The surface that this antibody Fv covered on urease subunit gamma was mostly helical, with adjoining loops, and mixed acidic and basic side chains with nonpolar ones. All structures and binding effects described here were computed, not measured.

Target sequence: MRLSPVEKEKLFLFMAGELAKQRMDRGLKLNYPEAVAILSCYVLEGAREGKSVSELMKDGKHVLSTEDVMEGVPEMLEEIQVEATFPDGVKLVTIHEPIQ

Starting Fv: VH: QVQLVESGGGVVRPGRSLRLSCAASGFPLSYAWHNWVRQAPGKGLEWVAYISQSGSKIYYRDSVKGRFTISRDDSKNTLYLQMNSLRTEDTAVYYCARVLRRLTSSYIPSEVMDVWGLGTTVTVSS VL: DIVMTQSPLSLSVTPGEPASISCRSSQSLVGYSNNDYLDWYLQKPGHSPQLLIYLASERESGVPDRFSGSGSGTEYTLKISRVEAEDVGVYYCMQADPKSPTFGQGTKLEIK

Antibody residues are marked HC (heavy chain) or LC (light chain), and unmarked residues belong to the target. Numbering is sequential along each chain rather than following an antibody scheme. Each round made one change to the baseline, the best design up to that point.

## Round 1: HC Y107

With Y to D at HC position 107, predicted affinity for the target fell sharply. This CDR-H3 tyrosine had nestled against G17, K21, I38, C41, Y42 and E45 and hydrogen-bonded to E18. With aspartate, the complex could not be modelled reliably. The change probably removed a broad packing surface while bringing a negative charge near the target's glutamates. Tyrosine stayed.

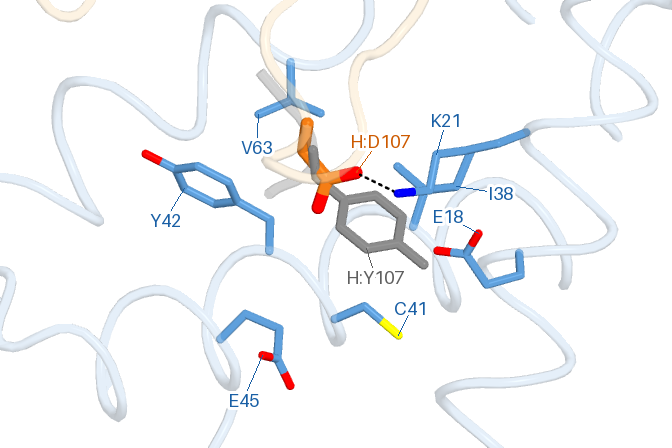
Y to D at HC position 107, with the old side chain in gray, the new one in orange and target residues, including E18, I38 and Y42, in blue. Here and below, any dashes link polar atoms that lie close in one sampled model; the description keeps to bonds found in a majority of the models.

## Round 2: HC Q53

Changing Q to Y at HC position 53 left the modelled hold on the target about as it was. In CDR-H2, glutamine had hydrogen-bonded to K29 and the backbone of E67. Tyrosine lost those bonds but kept its own backbone bond to E67 and lay against both residues, perhaps an even trade. The change was not adopted.

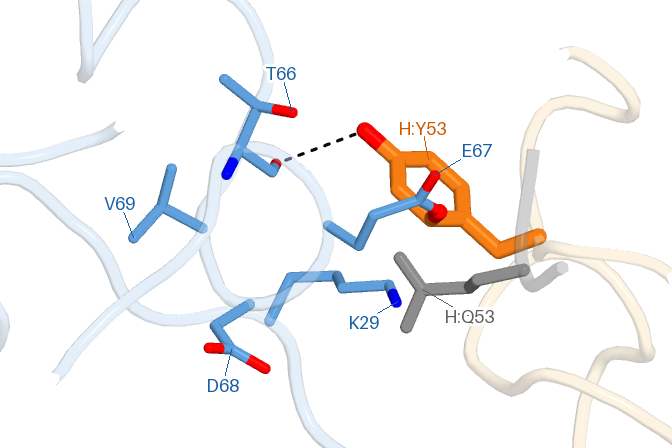
Q to Y at HC position 53, near target K29, E67 and D68.

## Round 3: HC S30

By the model's reckoning, S to N at HC position 30 gave about as good a binder as the baseline. Either side chain only grazed K29 from CDR-H1. HC R101 gained a hydrogen bond to the backbone of H62, as it had in round 2, without evident benefit. Serine remained.

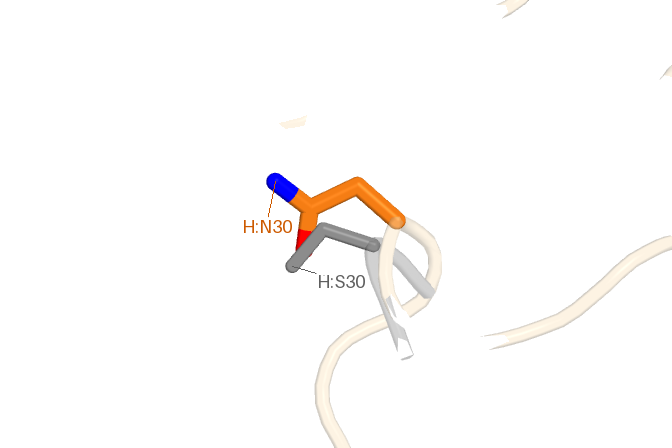
S to N at HC position 30, with no target residue close enough to be drawn.

## Round 4: HC S105

After S to K at HC position 105, computed affinity was roughly maintained. Like serine, lysine at this CDR-H3 site merely skirted K21 and E45, so its charge found no salt bridge. The bond from HC R101 to the H62 backbone appeared again, and the baseline stood.

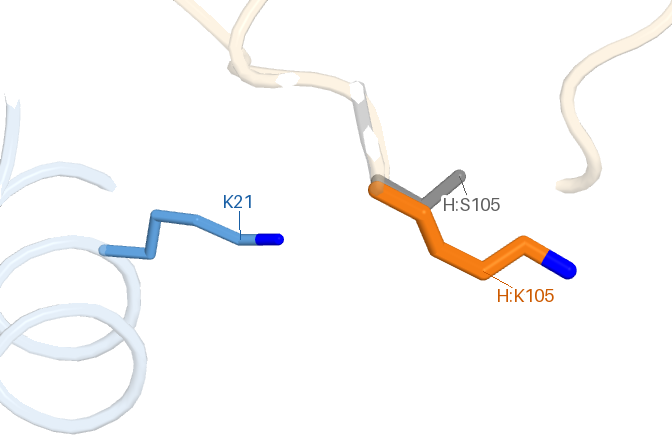
S to K at HC position 105, beside target K21.

## Round 5: HC R101

Changing R to T at HC position 101 left the predicted hold far looser. Arginine had reached from CDR-H3 to rest against D68, form a salt bridge with it and hydrogen-bond to the backbone of V63. The variant yielded no dependable bound structure, plausibly because threonine is too short and carries no charge. It was discarded.

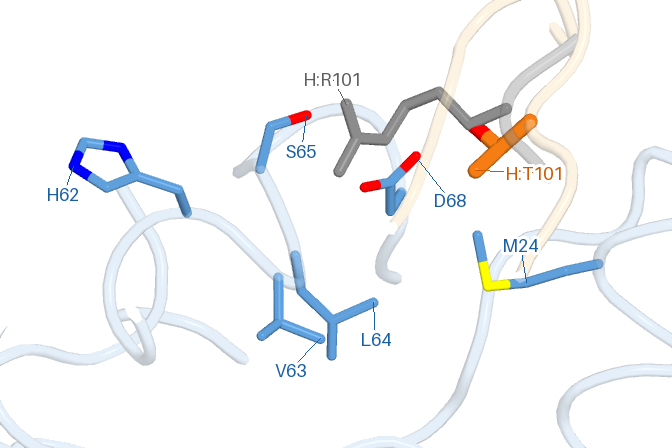
R to T at HC position 101, overlaid on the earlier design's pose, with target M24, V63 and D68.

## Round 6: HC R101

The model rated R to K at HC position 101 a stronger binder than the baseline. Lysine preserved the salt bridge and packing with D68 and the bond to the V63 backbone, and it added contact with M24. Its slimmer tip may have delivered the same charge while letting the aliphatic stem settle against the methionine. This variant became the baseline.

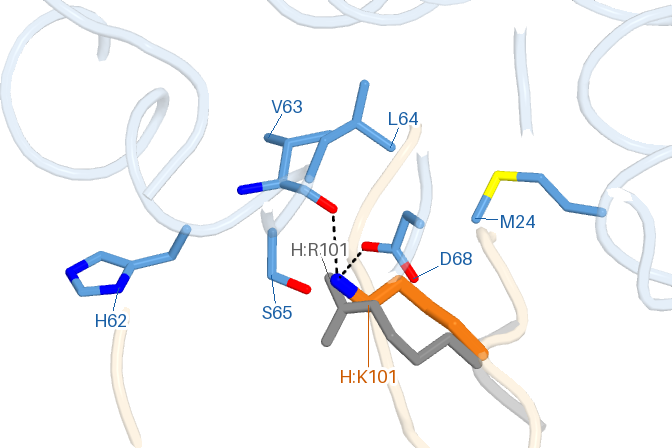
R to K at HC position 101, among target M24, V63 and D68.

## Round 7: HC K101

With K to L at HC position 101, expected affinity dropped steeply, and the antibody could not be placed on the target with confidence. Leucine might suit M24, but it could reproduce neither lysine's salt bridge to D68 nor its hydrogen bond to V63. Together with threonine, this pointed to the importance of a long, positive side chain. Lysine was retained.

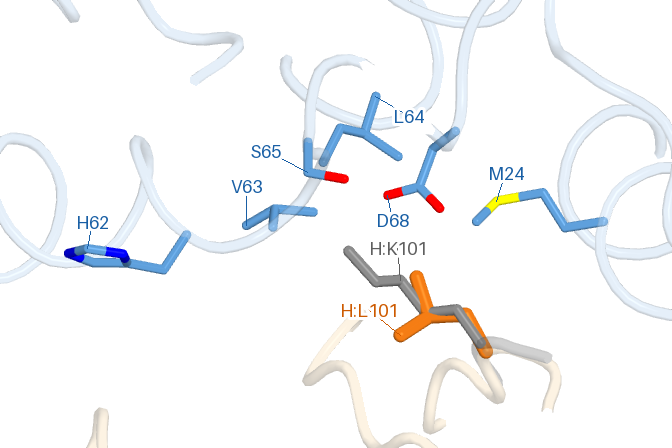
K to L at HC position 101, with target M24, V63 and D68.

## Round 8: HC L103

Changing L to Q at HC position 103 greatly loosened the computed hold. This CDR-H3 leucine had sat against K21, M24 and I38, and no credible complex emerged without it. Those side chains offer a largely nonpolar surface, where a glutamine amide would probably shed water without finding new hydrogen-bond partners. Leucine stayed.

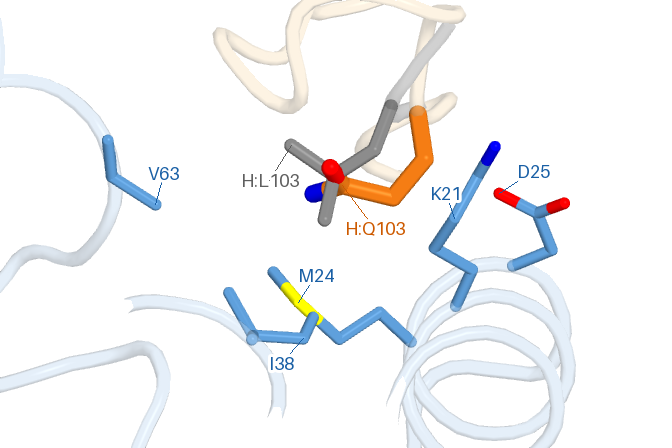
L to Q at HC position 103, facing target K21, M24 and I38.

## Round 9: HC P109

In the model, P to N at HC position 109 made a much weaker binder than the baseline. Asparagine kept proline's contact with V63 and added a hydrogen bond to its backbone, while HC S52 gained a bond to E67 and HC K101 to S65. These contacts did not explain the loss. Proline, which was kept, may have stiffened CDR-H3 in a useful shape.

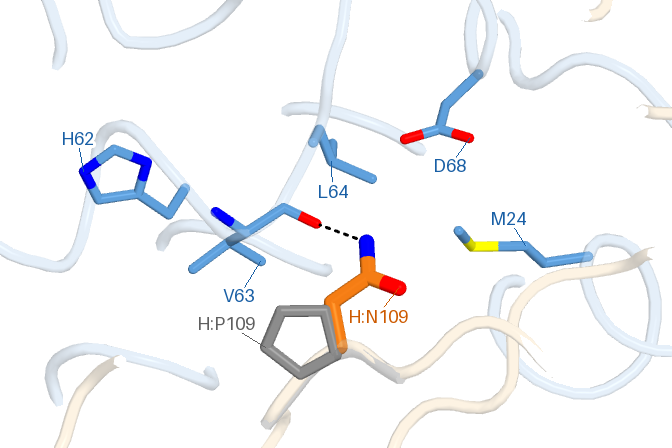
P to N at HC position 109, near target H62, V63 and L64.

## Round 10: HC I108

With I to L at HC position 108, predicted affinity decreased. Both isomers only brushed Y42 and K51, so the contacts offered no clear cause. Isoleucine branches closer to the backbone and possibly helped shape CDR-H3 between HC Y107 and HC P109. The change was dropped.

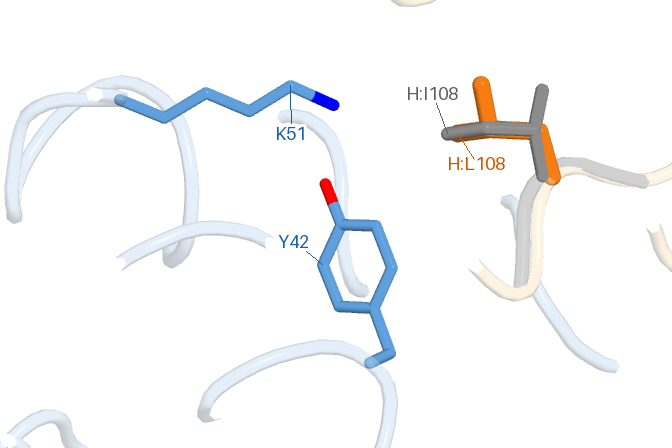
I to L at HC position 108, with target Y42 and K51.

## Round 11: HC S30

Changing S to V at HC position 30 left the expected hold essentially unaltered. Valine, like serine and asparagine, made only glancing contact with K29, suggesting that this site lay too far out for polarity to matter. The baseline kept serine.

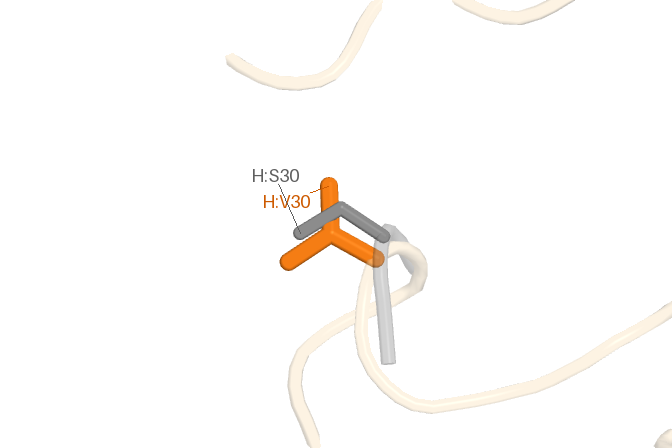
S to V at HC position 30, with no target residue near enough to show.

## Round 12: HC Q53

By the model's estimate, Q to R at HC position 53 produced a stronger binder. In this baseline, glutamine had touched E67 and bonded to its backbone. Arginine did the same, but also lay against K29, hydrogen-bonded to the G27 backbone and bonded to E67 through its own backbone. Elsewhere, HC S52 and HC S56 gained bonds to E67 and HC I108 met Y42, while HC Y31 lost contact with K29. A positive charge near the acidic E67 and D68 may have helped. The change was carried forward alongside HC K101.

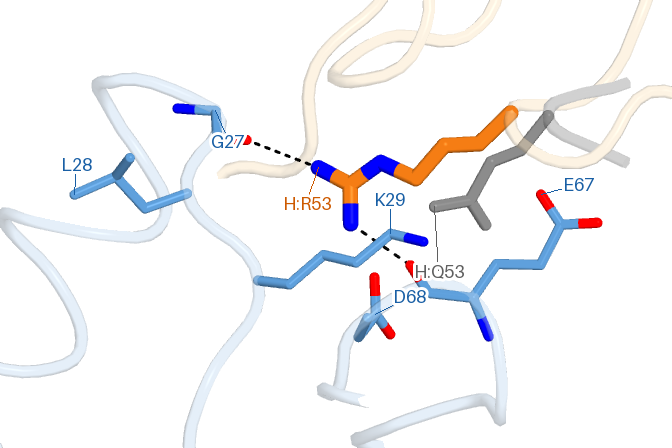
Q to R at HC position 53, beside target G27, K29 and E67.

## Round 13: HC R53

After R to K at HC position 53, modelled affinity held about steady. Lysine still touched E67 and bonded to its backbone but lost arginine's other contacts. The HC S56 bond and HC I108 packing also lapsed, while HC K101 regained a bond to the V63 backbone. The shared positive charge therefore seemed more important than reaching G27 or K29. Arginine remained.

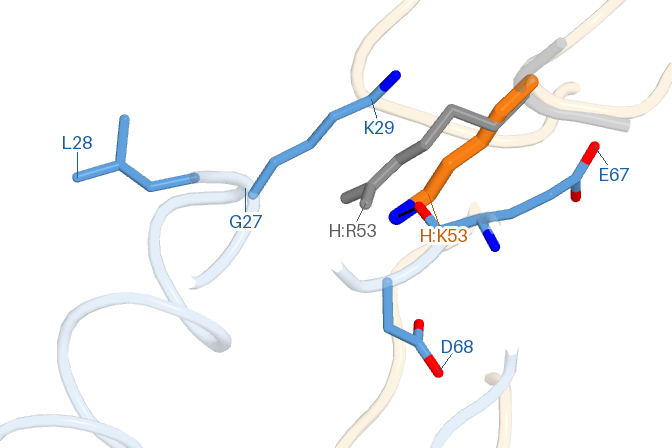
R to K at HC position 53, with target G27, K29 and E67.

## Round 14: HC W33

Changing W to S at HC position 33 left the predicted grip much as before. The CDR-H1 tryptophan had leaned on E67 and hydrogen-bonded to it, whereas serine scarcely reached it. HC R53 lost contact with G27 and K29, and HC I108 its packing with Y42, while HC K101 bonded to the V63 backbone. CDR-H2 may have held E67 well enough alone. The baseline was unchanged.

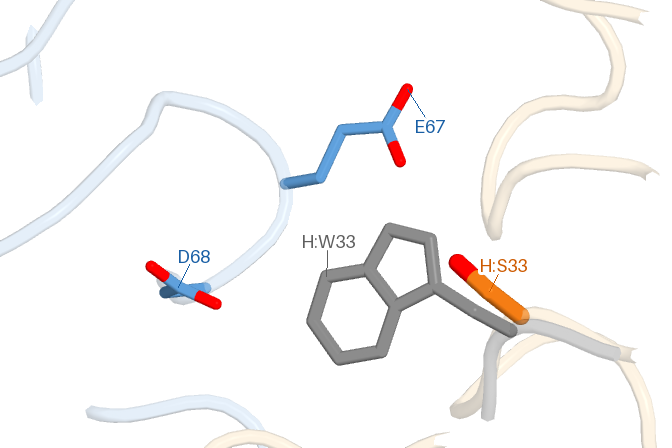
W to S at HC position 33, near target E67 and D68.

## Round 15: HC R102

The model judged R to H at HC position 102 about equal to the baseline. This CDR-H3 arginine had formed a salt bridge with D25 in the starting design, but by now it hardly met that residue, and histidine did no more. There was apparently little to lose, and arginine stayed.

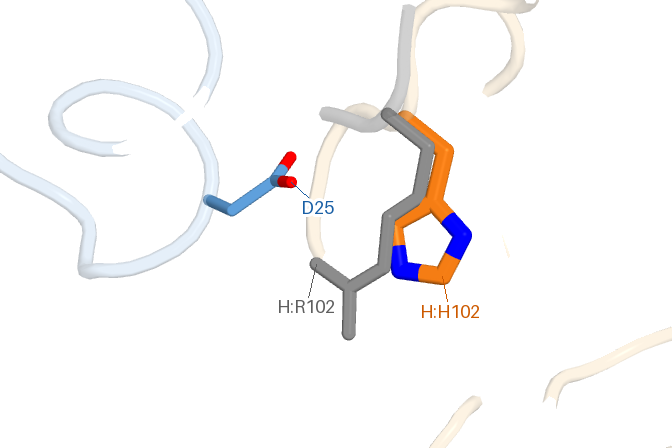
R to H at HC position 102, beside target D25.

## Round 16: LC S33

With S to H at LC position 33, computed affinity increased. The CDR-L1 serine had hydrogen-bonded to Y42 and D59. Histidine gave up the side-chain bond to D59 but kept the Y42 bond and its own backbone bond to D59. It also pressed against Y42, D59 and H62, bonded to the H62 backbone and used its backbone to bond with K51. The ring probably filled space that serine had left open while still satisfying polar neighbours. The change joined the baseline.

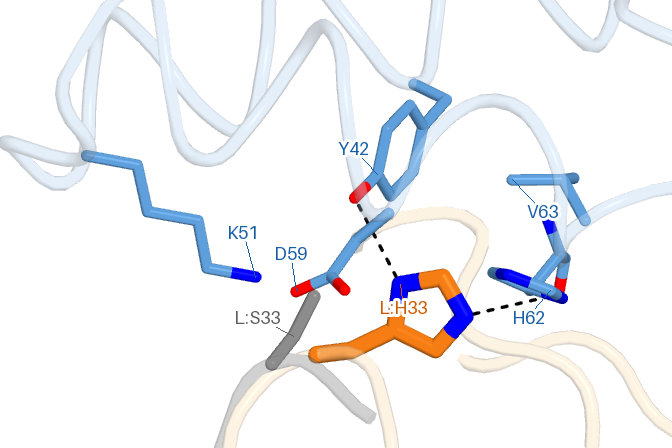
S to H at LC position 33, among target Y42, K51, D59 and H62.

## Round 17: HC K101

Changing K to F at HC position 101 left the modelled hold looser. Phenylalanine lay against M24 and D68 as lysine had, but the salt bridge was gone. As with threonine and leucine, an uncharged side chain appeared unable to replace the pairing with D68. Lysine was kept.

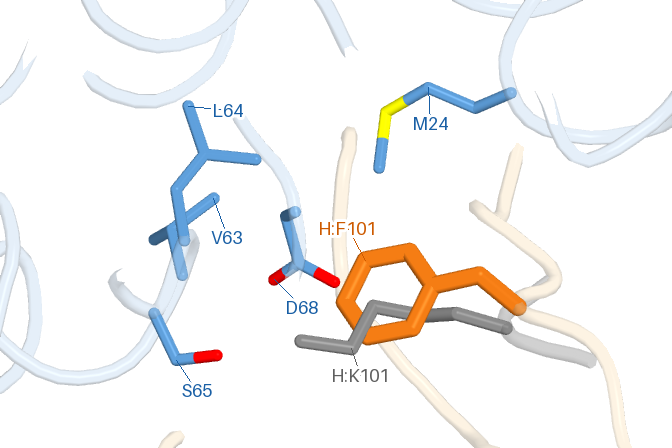
K to F at HC position 101, with target M24, V63 and D68.

The best design combined R to K at HC position 101, Q to R at HC position 53 and S to H at LC position 33. It had a confidently modelled interface and was predicted to bind far better than the starting Fv.

Final Fv: VH: QVQLVESGGGVVRPGRSLRLSCAASGFPLSYAWHNWVRQAPGKGLEWVAYISRSGSKIYYRDSVKGRFTISRDDSKNTLYLQMNSLRTEDTAVYYCARVLKRLTSSYIPSEVMDVWGLGTTVTVSS VL: DIVMTQSPLSLSVTPGEPASISCRSSQSLVGYHNNDYLDWYLQKPGHSPQLLIYLASERESGVPDRFSGSGSGTEYTLKISRVEAEDVGVYYCMQADPKSPTFGQGTKLEIK

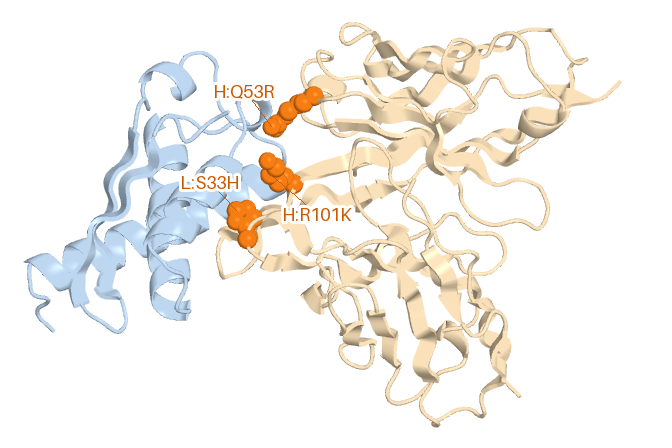
The whole final complex, with the target in pale blue, the antibody in pale orange and side chains that differ from the start as orange spheres.

The predictions favored an interface anchored by CDR-H3: tyrosine at HC 107 across the target's helices, nonpolar leucine at HC 103 against M24 and I38, and a positive charge at HC 101, preferably lysine, paired with D68. They also preferred HC I108 and HC P109, possibly for loop shape. Around that core, they favored arginine or lysine at HC 53 near E67, and histidine at LC 33, where it could both pack and hydrogen-bond among Y42, D59 and H62. HC positions 30, 33, 102 and 105 tolerated the changes tried without benefiting. The predictions argued against a small acid at HC 107, a polar amide at HC 103, an uncharged residue at HC 101, leucine at HC 108, and trading the proline at HC 109 for extra hydrogen bonds.